Mutating a nanobody against a DUF2007 domain-containing protein

The target was a DUF2007 domain-containing protein from Cytophagales, possibly a single domain of it. Its site combined a largely hydrophobic helical surface with a neighboring strand and loop and the C-terminal tail.

Target sequence: MENWIKIFEDASPVRAEIVKGVLESHGIGAVILDRKESAYKIHGYCEVMVQKENSSIATKIIQDEVTF

Starting nanobody (VHH): EVQLVESGGGLVQPGGSLTLSCAASGFTFSNYVFAWYRQAPGKKRELVAGIISKELTVYADSVKGRFTISRDNAKNSVYLQMNSLRAEDTAVYYCAAAYPSRVHMQDIKDYWGQGTLVTVSS

Predicted starting complex, target first:
């Protein structure tokens, strides 16, 4: 995933999938990485990844449309 | 305690319609995002539709144009209007709730109903 960047993370798979769905409704491909618990986080969490070329627009879409 | 209770499932013919309801209790409804998932026998649970606000909804490609998610904060309820039903829509449908982000709260988790069965068959 050399050209992919994390633009969103959340402990809730439901919230992560909604973010992915919002991005895809704007034509932006997104992938969810399900991360296991680690020394730095007690609970598992999900990362939403987009291609680097889409990172600026994806960030703006999330800021403007996704208010958790 | 947080509870989600689905209703409205049943047997319907192809091309028919059903409305699923999810009654939520035990929390301040307007602070949560909601989703409908479904699981067919032998398949993984998949997202059908999600709603953050009245104007912000998402849909799986397979249901776009046929299903509509909505919420009524006064009634603490979430709905899934399903039109033009097909045999492949047969599944147990689950309501899910995710708390709006409180980044440091260890007790926050997704909540799930027990499911309601939708069977689409002639």
């Amino acid at each position: 995933m050399e050209n992919w960047i994390k633009i969103f993370e959340d402990a809730s798979p439901v919230r992560a999938e909604i973010v992915k769905g919002v991005l895809e409704s704007h034509g932006i491909g997104a992938v969810i990485l399900d991360r296991k618990e680690s020394a730095y986080k007690i609970h598992g969490y999900c990362e939403v990844m987009v291609q680097k070329e889409n990172s600026s627009i994806a960030t703006k879409i999330i800021q403007d449309e996704v208010t958790f | 305690e947080v509870q989600l209770v689905e209703s409205g499932g049943g047997l319907v013919q192809p091309g028919g319609s059903l409305t699923l309801s999810c009654a939520a209790s035990g929390f301040t409804f307007s602070n949560y995002v909601f989703a409908w998932y479904r699981q067919a026998p032998g398949k993984k649970r998949e997202l059908v539709a999600g709603i953050i606000s009245k104007e912000l909804t998402v849909y799986a490609d397979s249901v776009k144009g046929r299903f509509t998610i909505s919420r009524d904060n006064a009634k603490n309820s979430v709905y899934l209007q399903m039109n033009s039903l097909r045999a492949e829509d047969t599944a147990v449908y689950y309501c899910a709730a995710a708390y709006p982000s409180r980044v440091h709260m260890q007790d926050i988790k997704d909540y799930w109903g027990q499911g309601t069965l939708v069977t689409v068959s002639s």

All structures and changes in binding came from computer predictions, with nothing measured at the bench. Residues are numbered sequentially along each chain, not by an antibody scheme. Every mutation was in the binder, and each variant was built on and compared with the reference, meaning the best design up to that point.

1. V58Y, in CDR2, lowered predicted affinity. Val58 had rested against target Gly21 and Val22, and with tyrosine the complex could not be modelled reliably. The ring may have fitted this stretch of helix poorly, and the starting design stayed the reference.

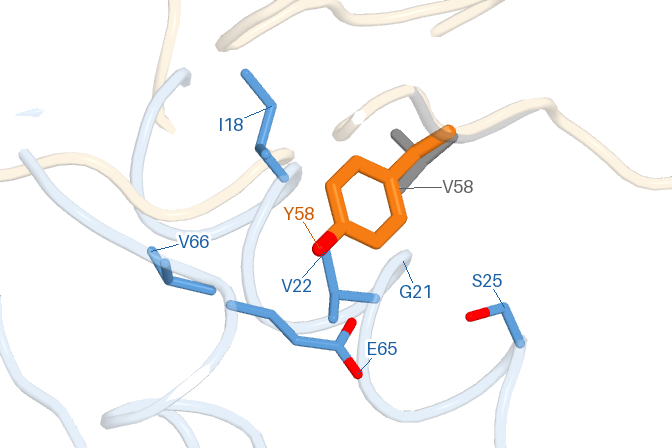
V58Y overlaid on the earlier pose, with the old side chain gray, the new one orange, and target residues including Gly21 and Val22 blue. Throughout, dashed lines are the polar contacts of just the one model drawn; the text counts only contacts that most of the models share.

2. M105R, in CDR3, raised predicted affinity and was carried forward. Met105 had made no consistent contact, and arginine only grazed target Ala11. Attraction to the nearby target Asp10 was conceivable, but the contacts at this stage did not explain the gain.

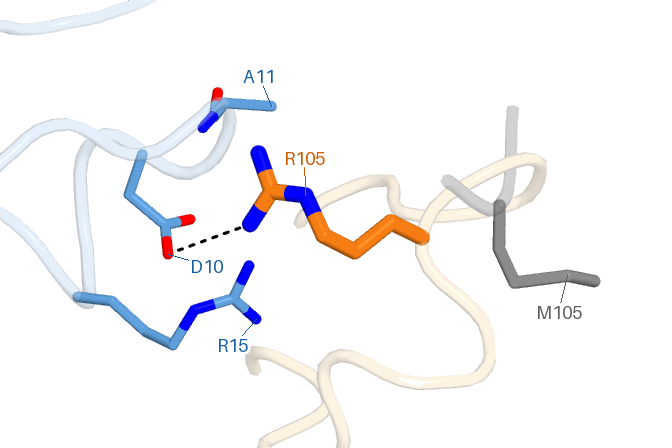
M105R near target Asp10, Ala11 and Arg15.

3. With I108T and D110Y, both in CDR3, predicted affinity was far lower. Ile108 had leaned on target Ala11, while Asp110 had sat against Ser12 and Val14, hydrogen bonding to the serine and the valine's backbone. No dependable binding mode remained, and the two mutations' effects could not be separated.

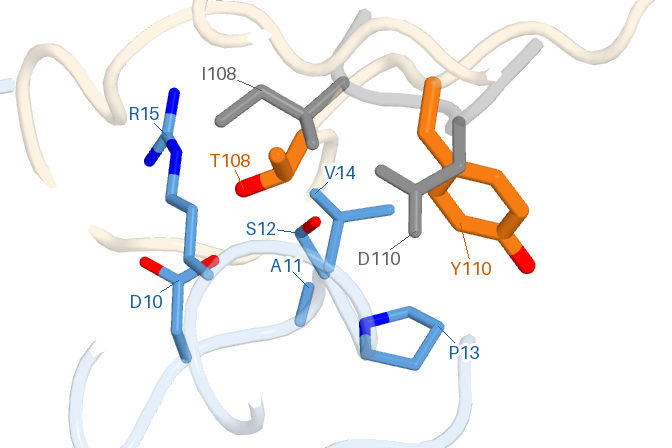
I108T and D110Y beside target Asp10 through Arg15.

4. D110K alone also gave much lower predicted affinity, leaving the binder's placement uncertain. Aspartate is well suited to accepting hydrogen bonds from a serine and an exposed backbone amide at the start of a helix. Lysine, a long, positively charged donor, probably could not play that part at target Ser12 and Val14.

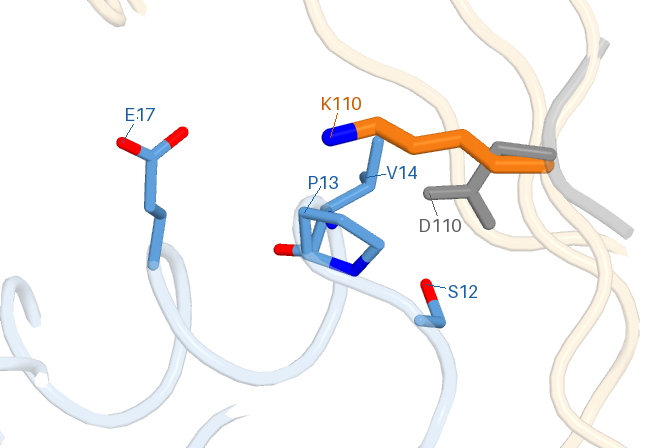
D110K overlaid on the earlier pose, with target Ser12, Pro13, Val14 and Glu17.

5. Predicted affinity fell steeply with A98D, in CDR3. The alanine had been tucked against target Val14 and Arg15, whereas the variant gave no trustworthy complex. Burying a larger, charged group there likely cost more than the neighboring arginine could repay.

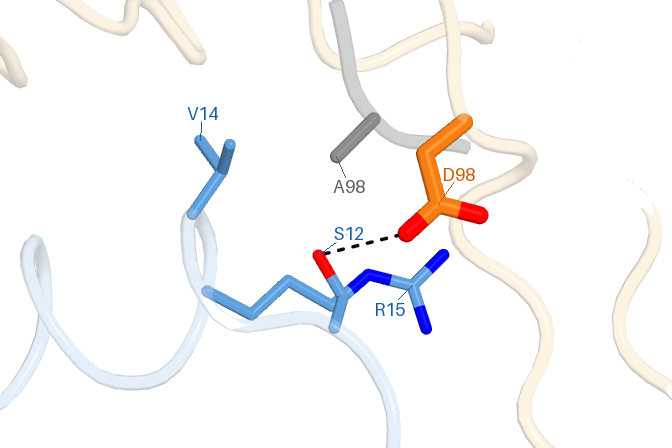
A98D with target Ser12, Val14 and Arg15.

6. V58L came out lower in predicted affinity. In the reference, Val58 contacted target Ile18, Gly21 and Val22, but the leucine variant could not be placed with confidence. Since leucine is also hydrophobic, side-chain shape seemed to matter here.

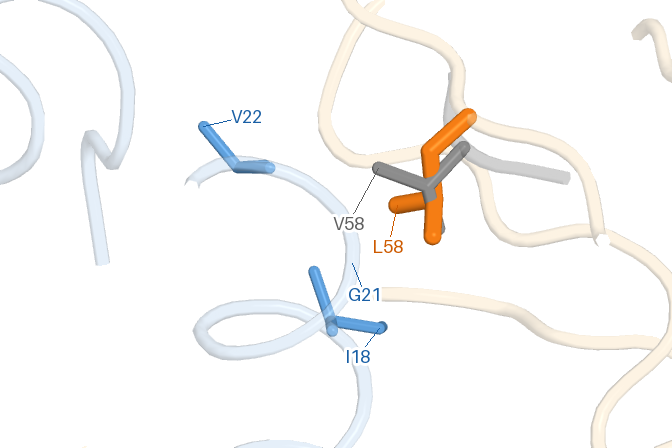
V58L with target Ile18, Gly21 and Val22.

7. The CDR2 pair L56V and V58W left predicted affinity about the same and was not kept. Trp58 lay on target Gly21 and Val22 and hydrogen bonded to Ser25 and the Gly21 backbone, while binder Leu47 took over contact with Ile18. The shorter Val56 hardly reached target Glu65, where leucine had packed. Gains and losses may have cancelled, and bulk alone could not account for the earlier results at position 58.

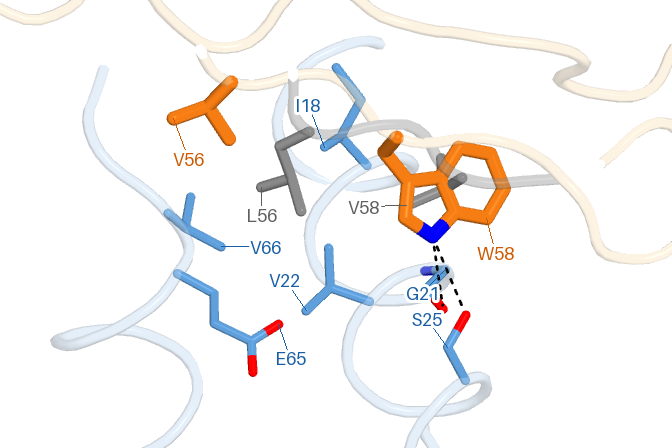
L56V and V58W with target Gly21, Val22, Ser25 and Glu65.

8. Combining P100F and D110V in CDR3 made predicted affinity far lower. Pro100 had only brushed target Arg15 and Phe68, and the variant had no reliable pose to inspect. Valine's side chain cannot make the hydrogen bonds of Asp110, a plausible cause, although Phe100 may have contributed.

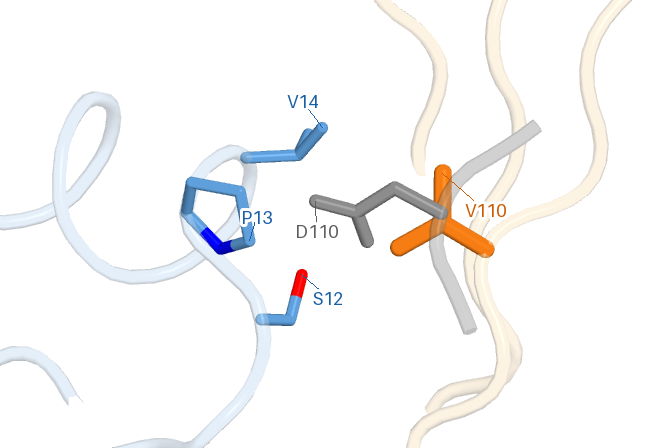
D110V with target Ser12, Pro13 and Val14.

9. I108Y with D110Y produced another large drop in predicted affinity. Two bulky rings replaced the residues facing target Ala11, Ser12 and Val14, and no convincing complex emerged. Tyr110 had now fared badly alongside both a small and a large residue at 108, which pointed toward the missing aspartate.

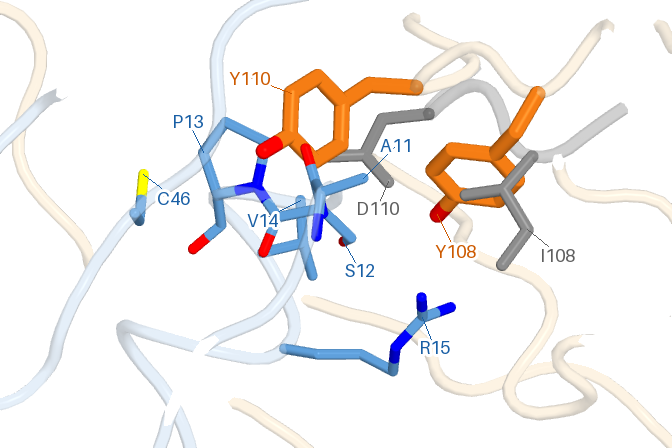
I108Y and D110Y overlaid on the earlier pose, with target Ala11 through Arg15.

10. A35G in CDR1 plus P100L in CDR3 made little difference to predicted affinity, so the reference stood. Glycine gave up a faint contact with target Val14, Leu100 skimmed Thr67 and Phe68 instead of Arg15 and Phe68, and binder Leu47 gained packing on Ile18. These mostly marginal exchanges fitted the flat result.

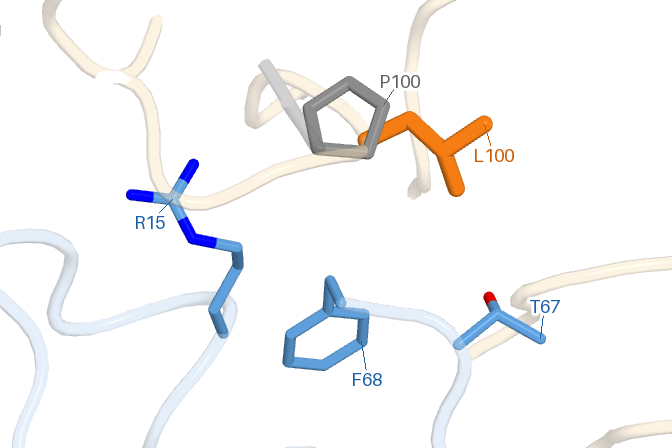
P100L with target Arg15, Thr67 and Phe68.

11. Predicted affinity was higher with E55G, in CDR2, and this variant became the reference. Neither residue contacted the target consistently, and binder Leu56 lost its packing on Glu65, so the contacts offered no explanation. Glycine might have eased the loop's turn or removed an unhelpful negative charge.

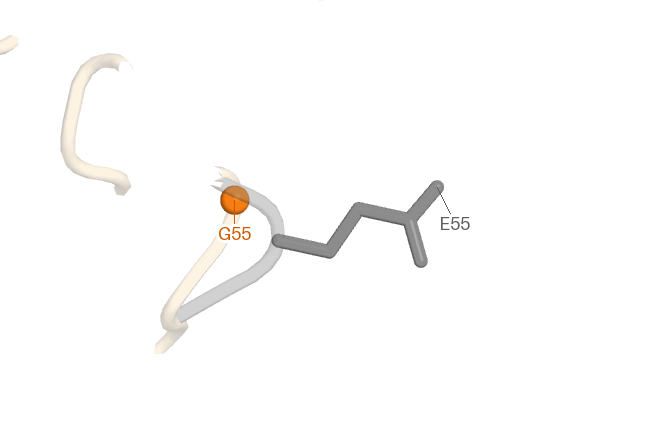
E55G, with no target residue close enough to draw.

12. K54D in CDR2 and P100S together raised predicted affinity, and both were retained. Lys54 had packed against target Thr67; Asp54 lightly touched Glu65 and Thr67, while Ser100 traded proline's slight contact with Arg15 for Thr67 and Phe68. Binder Arg102 gained packing on target Phe8 and Phe68. That perhaps outweighed losing the hydrogen bond from binder Tyr37 to Glu17 and the contact from Leu56 to Val22.

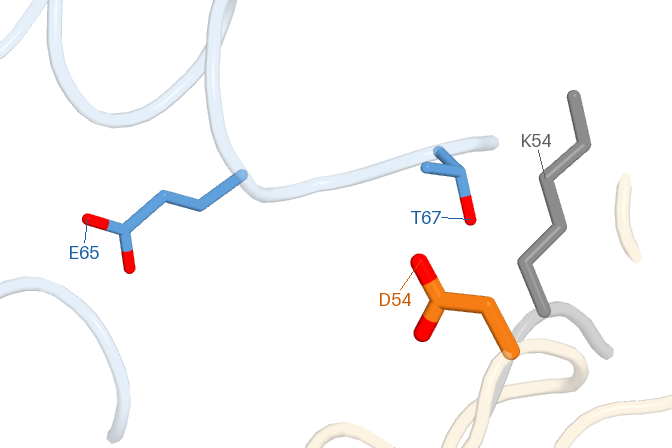
K54D with target Glu65 and Thr67.

13. G50Y in CDR2 with Q106A in CDR3 sharply lowered predicted affinity. Gly50 had been just within reach of target Ile18, and Gln106 had no stable contact in this reference. The variant's binding mode was unresolved. Crowding of the helix by tyrosine seemed likely, but neither mutation was tested alone.

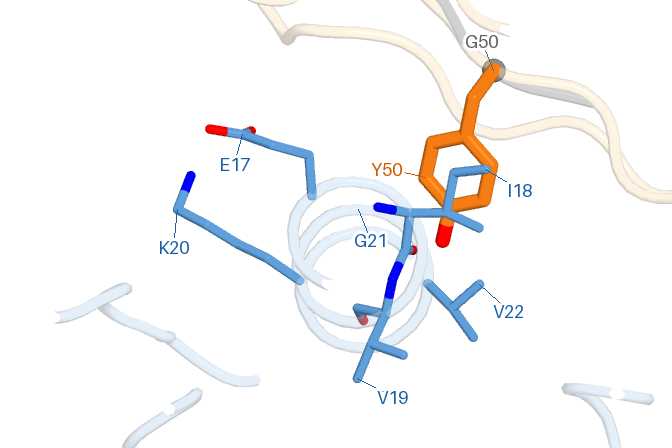
G50Y overlaid on the earlier pose, with target Glu17 through Val22.

14. For F34W in CDR1 with D110S, predicted affinity was much lower. Position 34 grazed target Ile18 either way. Ser110 kept the hydrogen bond to target Ser12 but lost aspartate's packing and its bond to the Val14 backbone, and binder Arg102 left Phe8. New packing elsewhere on target Arg15 and Val66 did not compensate. Serine looked like an incomplete substitute, though Trp34 could also have hurt.

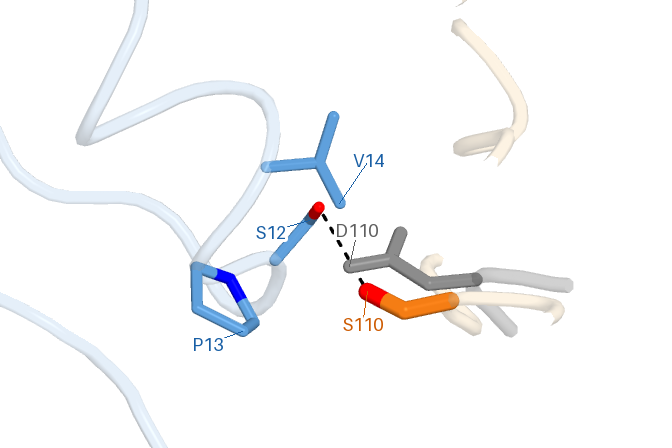
D110S with target Ser12, Pro13 and Val14.

15. D54Q together with Y99F, in CDR3, lowered predicted affinity. Phe99 preserved the backbone hydrogen bond to target Arg15, which does not involve tyrosine's hydroxyl. Gln54 still brushed target Thr67 but no longer Glu65, and binder Arg102 came off Phe8. These small changes did not single out a cause.

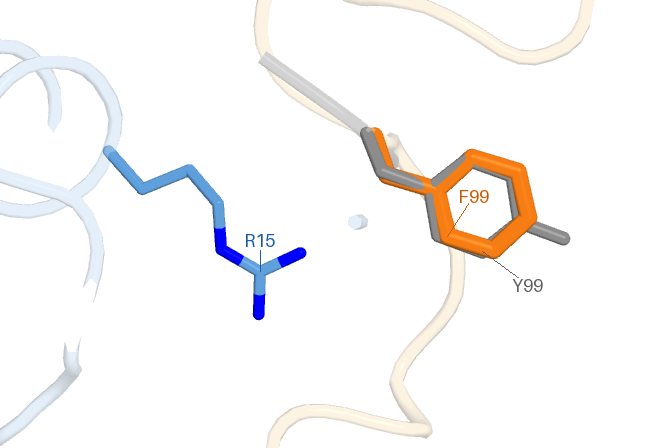
Y99F with target Arg15.

16. Lower predicted affinity also followed D54N with R102Y, in CDR3. Asn54 gained a hydrogen bond to target Thr67. Tyr102 lay against Phe8 and Asp10 but lost arginine's packing on Phe68 and its bond to that residue's backbone. A long, positive donor may have suited the target's C-terminus better.

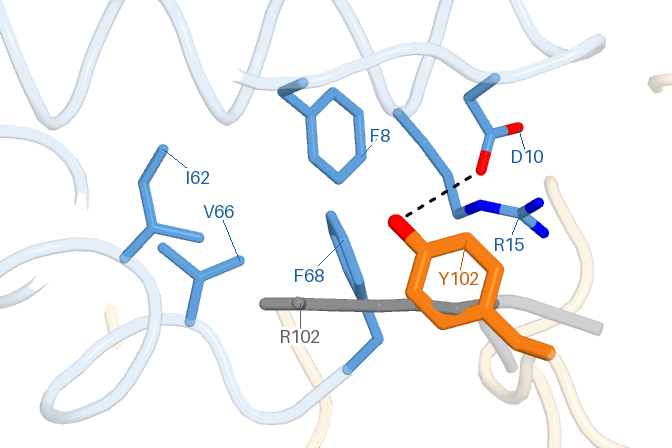
R102Y with target Phe8, Asp10 and Phe68 among its neighbors.

17. I52L and S53T, in CDR2, gave far higher predicted affinity and a new reference. Leu52 stayed on target Ile18 and exchanged Phe68 for Val66, while Thr53 hydrogen bonded to Thr67 where serine had made no lasting contact. Elsewhere in the binder, Ser100 bonded to the Thr67 backbone, Tyr37 regained its bond to Glu17, and Ala98 packed on Arg15, although Arg102 left Phe8. The pair apparently seated the target's tail better, and neither mutation could be credited alone.

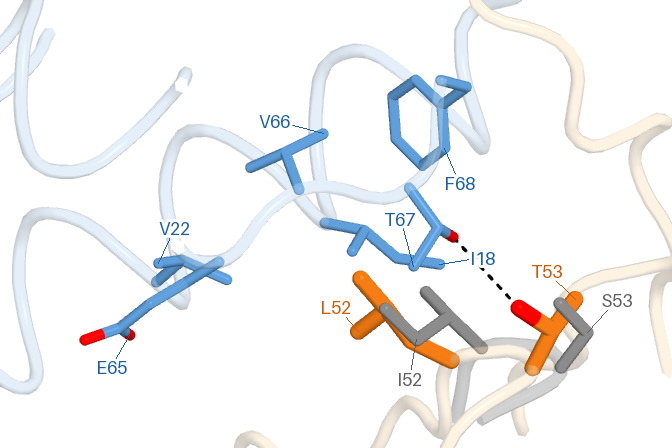
I52L and S53T with target Ile18, Val66, Thr67 and Phe68.

18. R102P cut predicted affinity severely. Arg102 had hydrogen bonded to the backbones of target Gln63 and Val66 and rested on Phe68; proline, which cannot donate hydrogen bonds, held no contact. The binder shifted, bringing Leu52 and Thr53 onto Phe68 and losing the bonds to Thr67 and the Ala98 contact with Arg15. Proline's rigidity may also have distorted CDR3.

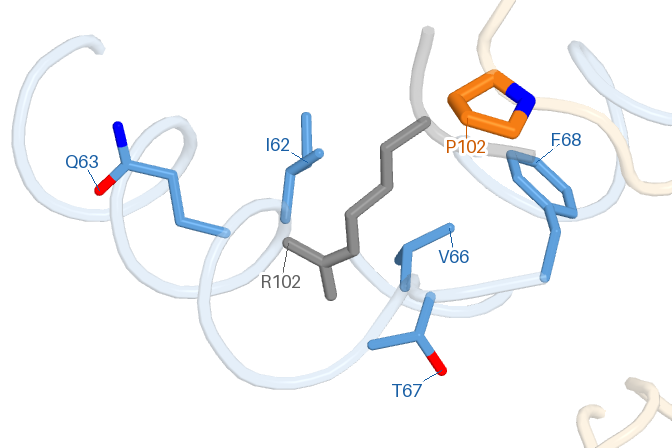
R102P with target Gln63, Val66, Thr67 and Phe68.

19. Predicted affinity was far lower with the CDR3 pair A98G and S101G. Gly98 kept only a trace of alanine's packing on target Val14 and none on Arg15. Binder Tyr37 lost its Val14 contact and Glu17 bond, and Leu52 left Val66. Gly101 swapped serine's light tail contacts for a backbone bond to Arg15, and binder His104 reached Asp10. The missing methyl group, a looser loop, or both could have outweighed those gains.

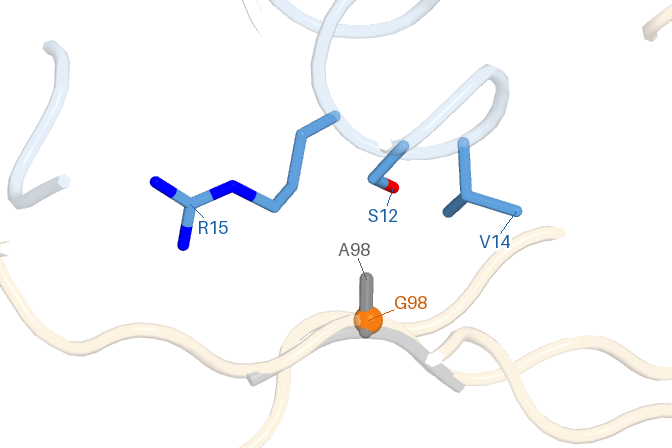
A98G with target Ser12, Val14 and Arg15.

The best design overall was variant 17, carrying I52L, S53T, K54D, E55G, P100S and M105R. Its predicted affinity was far higher than that of the start, and its interface was modelled with confidence.

Final sequence: EVQLVESGGGLVQPGGSLTLSCAASGFTFSNYVFAWYRQAPGKKRELVAGILTDGLTVYADSVKGRFTISRDNAKNSVYLQMNSLRAEDTAVYYCAAAYSSRVHRQDIKDYWGQGTLVTVSS

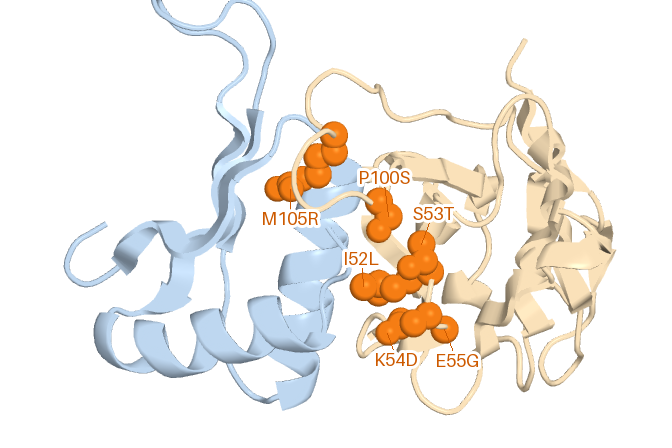
The final complex, with the target pale blue, the binder pale orange, and side chains that differ from the start as orange spheres.

Against this target, the predictions favored aspartate at binder position 110, hydrogen bonded to target Ser12 and the Val14 backbone, and a small nonpolar alanine at 98 against Val14 and Arg15. Binder Val33, Leu52 and Val58 covered the helical surface around target Ile18, Gly21 and Val22. Framework residues Tyr37, Leu47 and Trp112, which were never varied, completed the patch around target Val14 and Glu17.

Near the target's tail, the predictions favored hydrogen-bond donors: binder Thr53 and Ser100 for Thr67, and Arg102 for the Gln63 and Val66 backbones. Arginine was also preferred at binder position 105. In the final model it formed a salt bridge with target Asp10 and packed on Phe8 and Phe68, despite lying close to the like charge of Arg15. Glycine was favored over glutamate at binder position 55 without any steady contact.

The clearest things to avoid were lysine at 110, aspartate at 98, proline at 102, and leucine or tyrosine at 58, each of which lowered predicted affinity on its own. Paired mutations also argued, less directly, against other replacements of Asp110, a bulky residue at 50, and glycines at 98 and 101.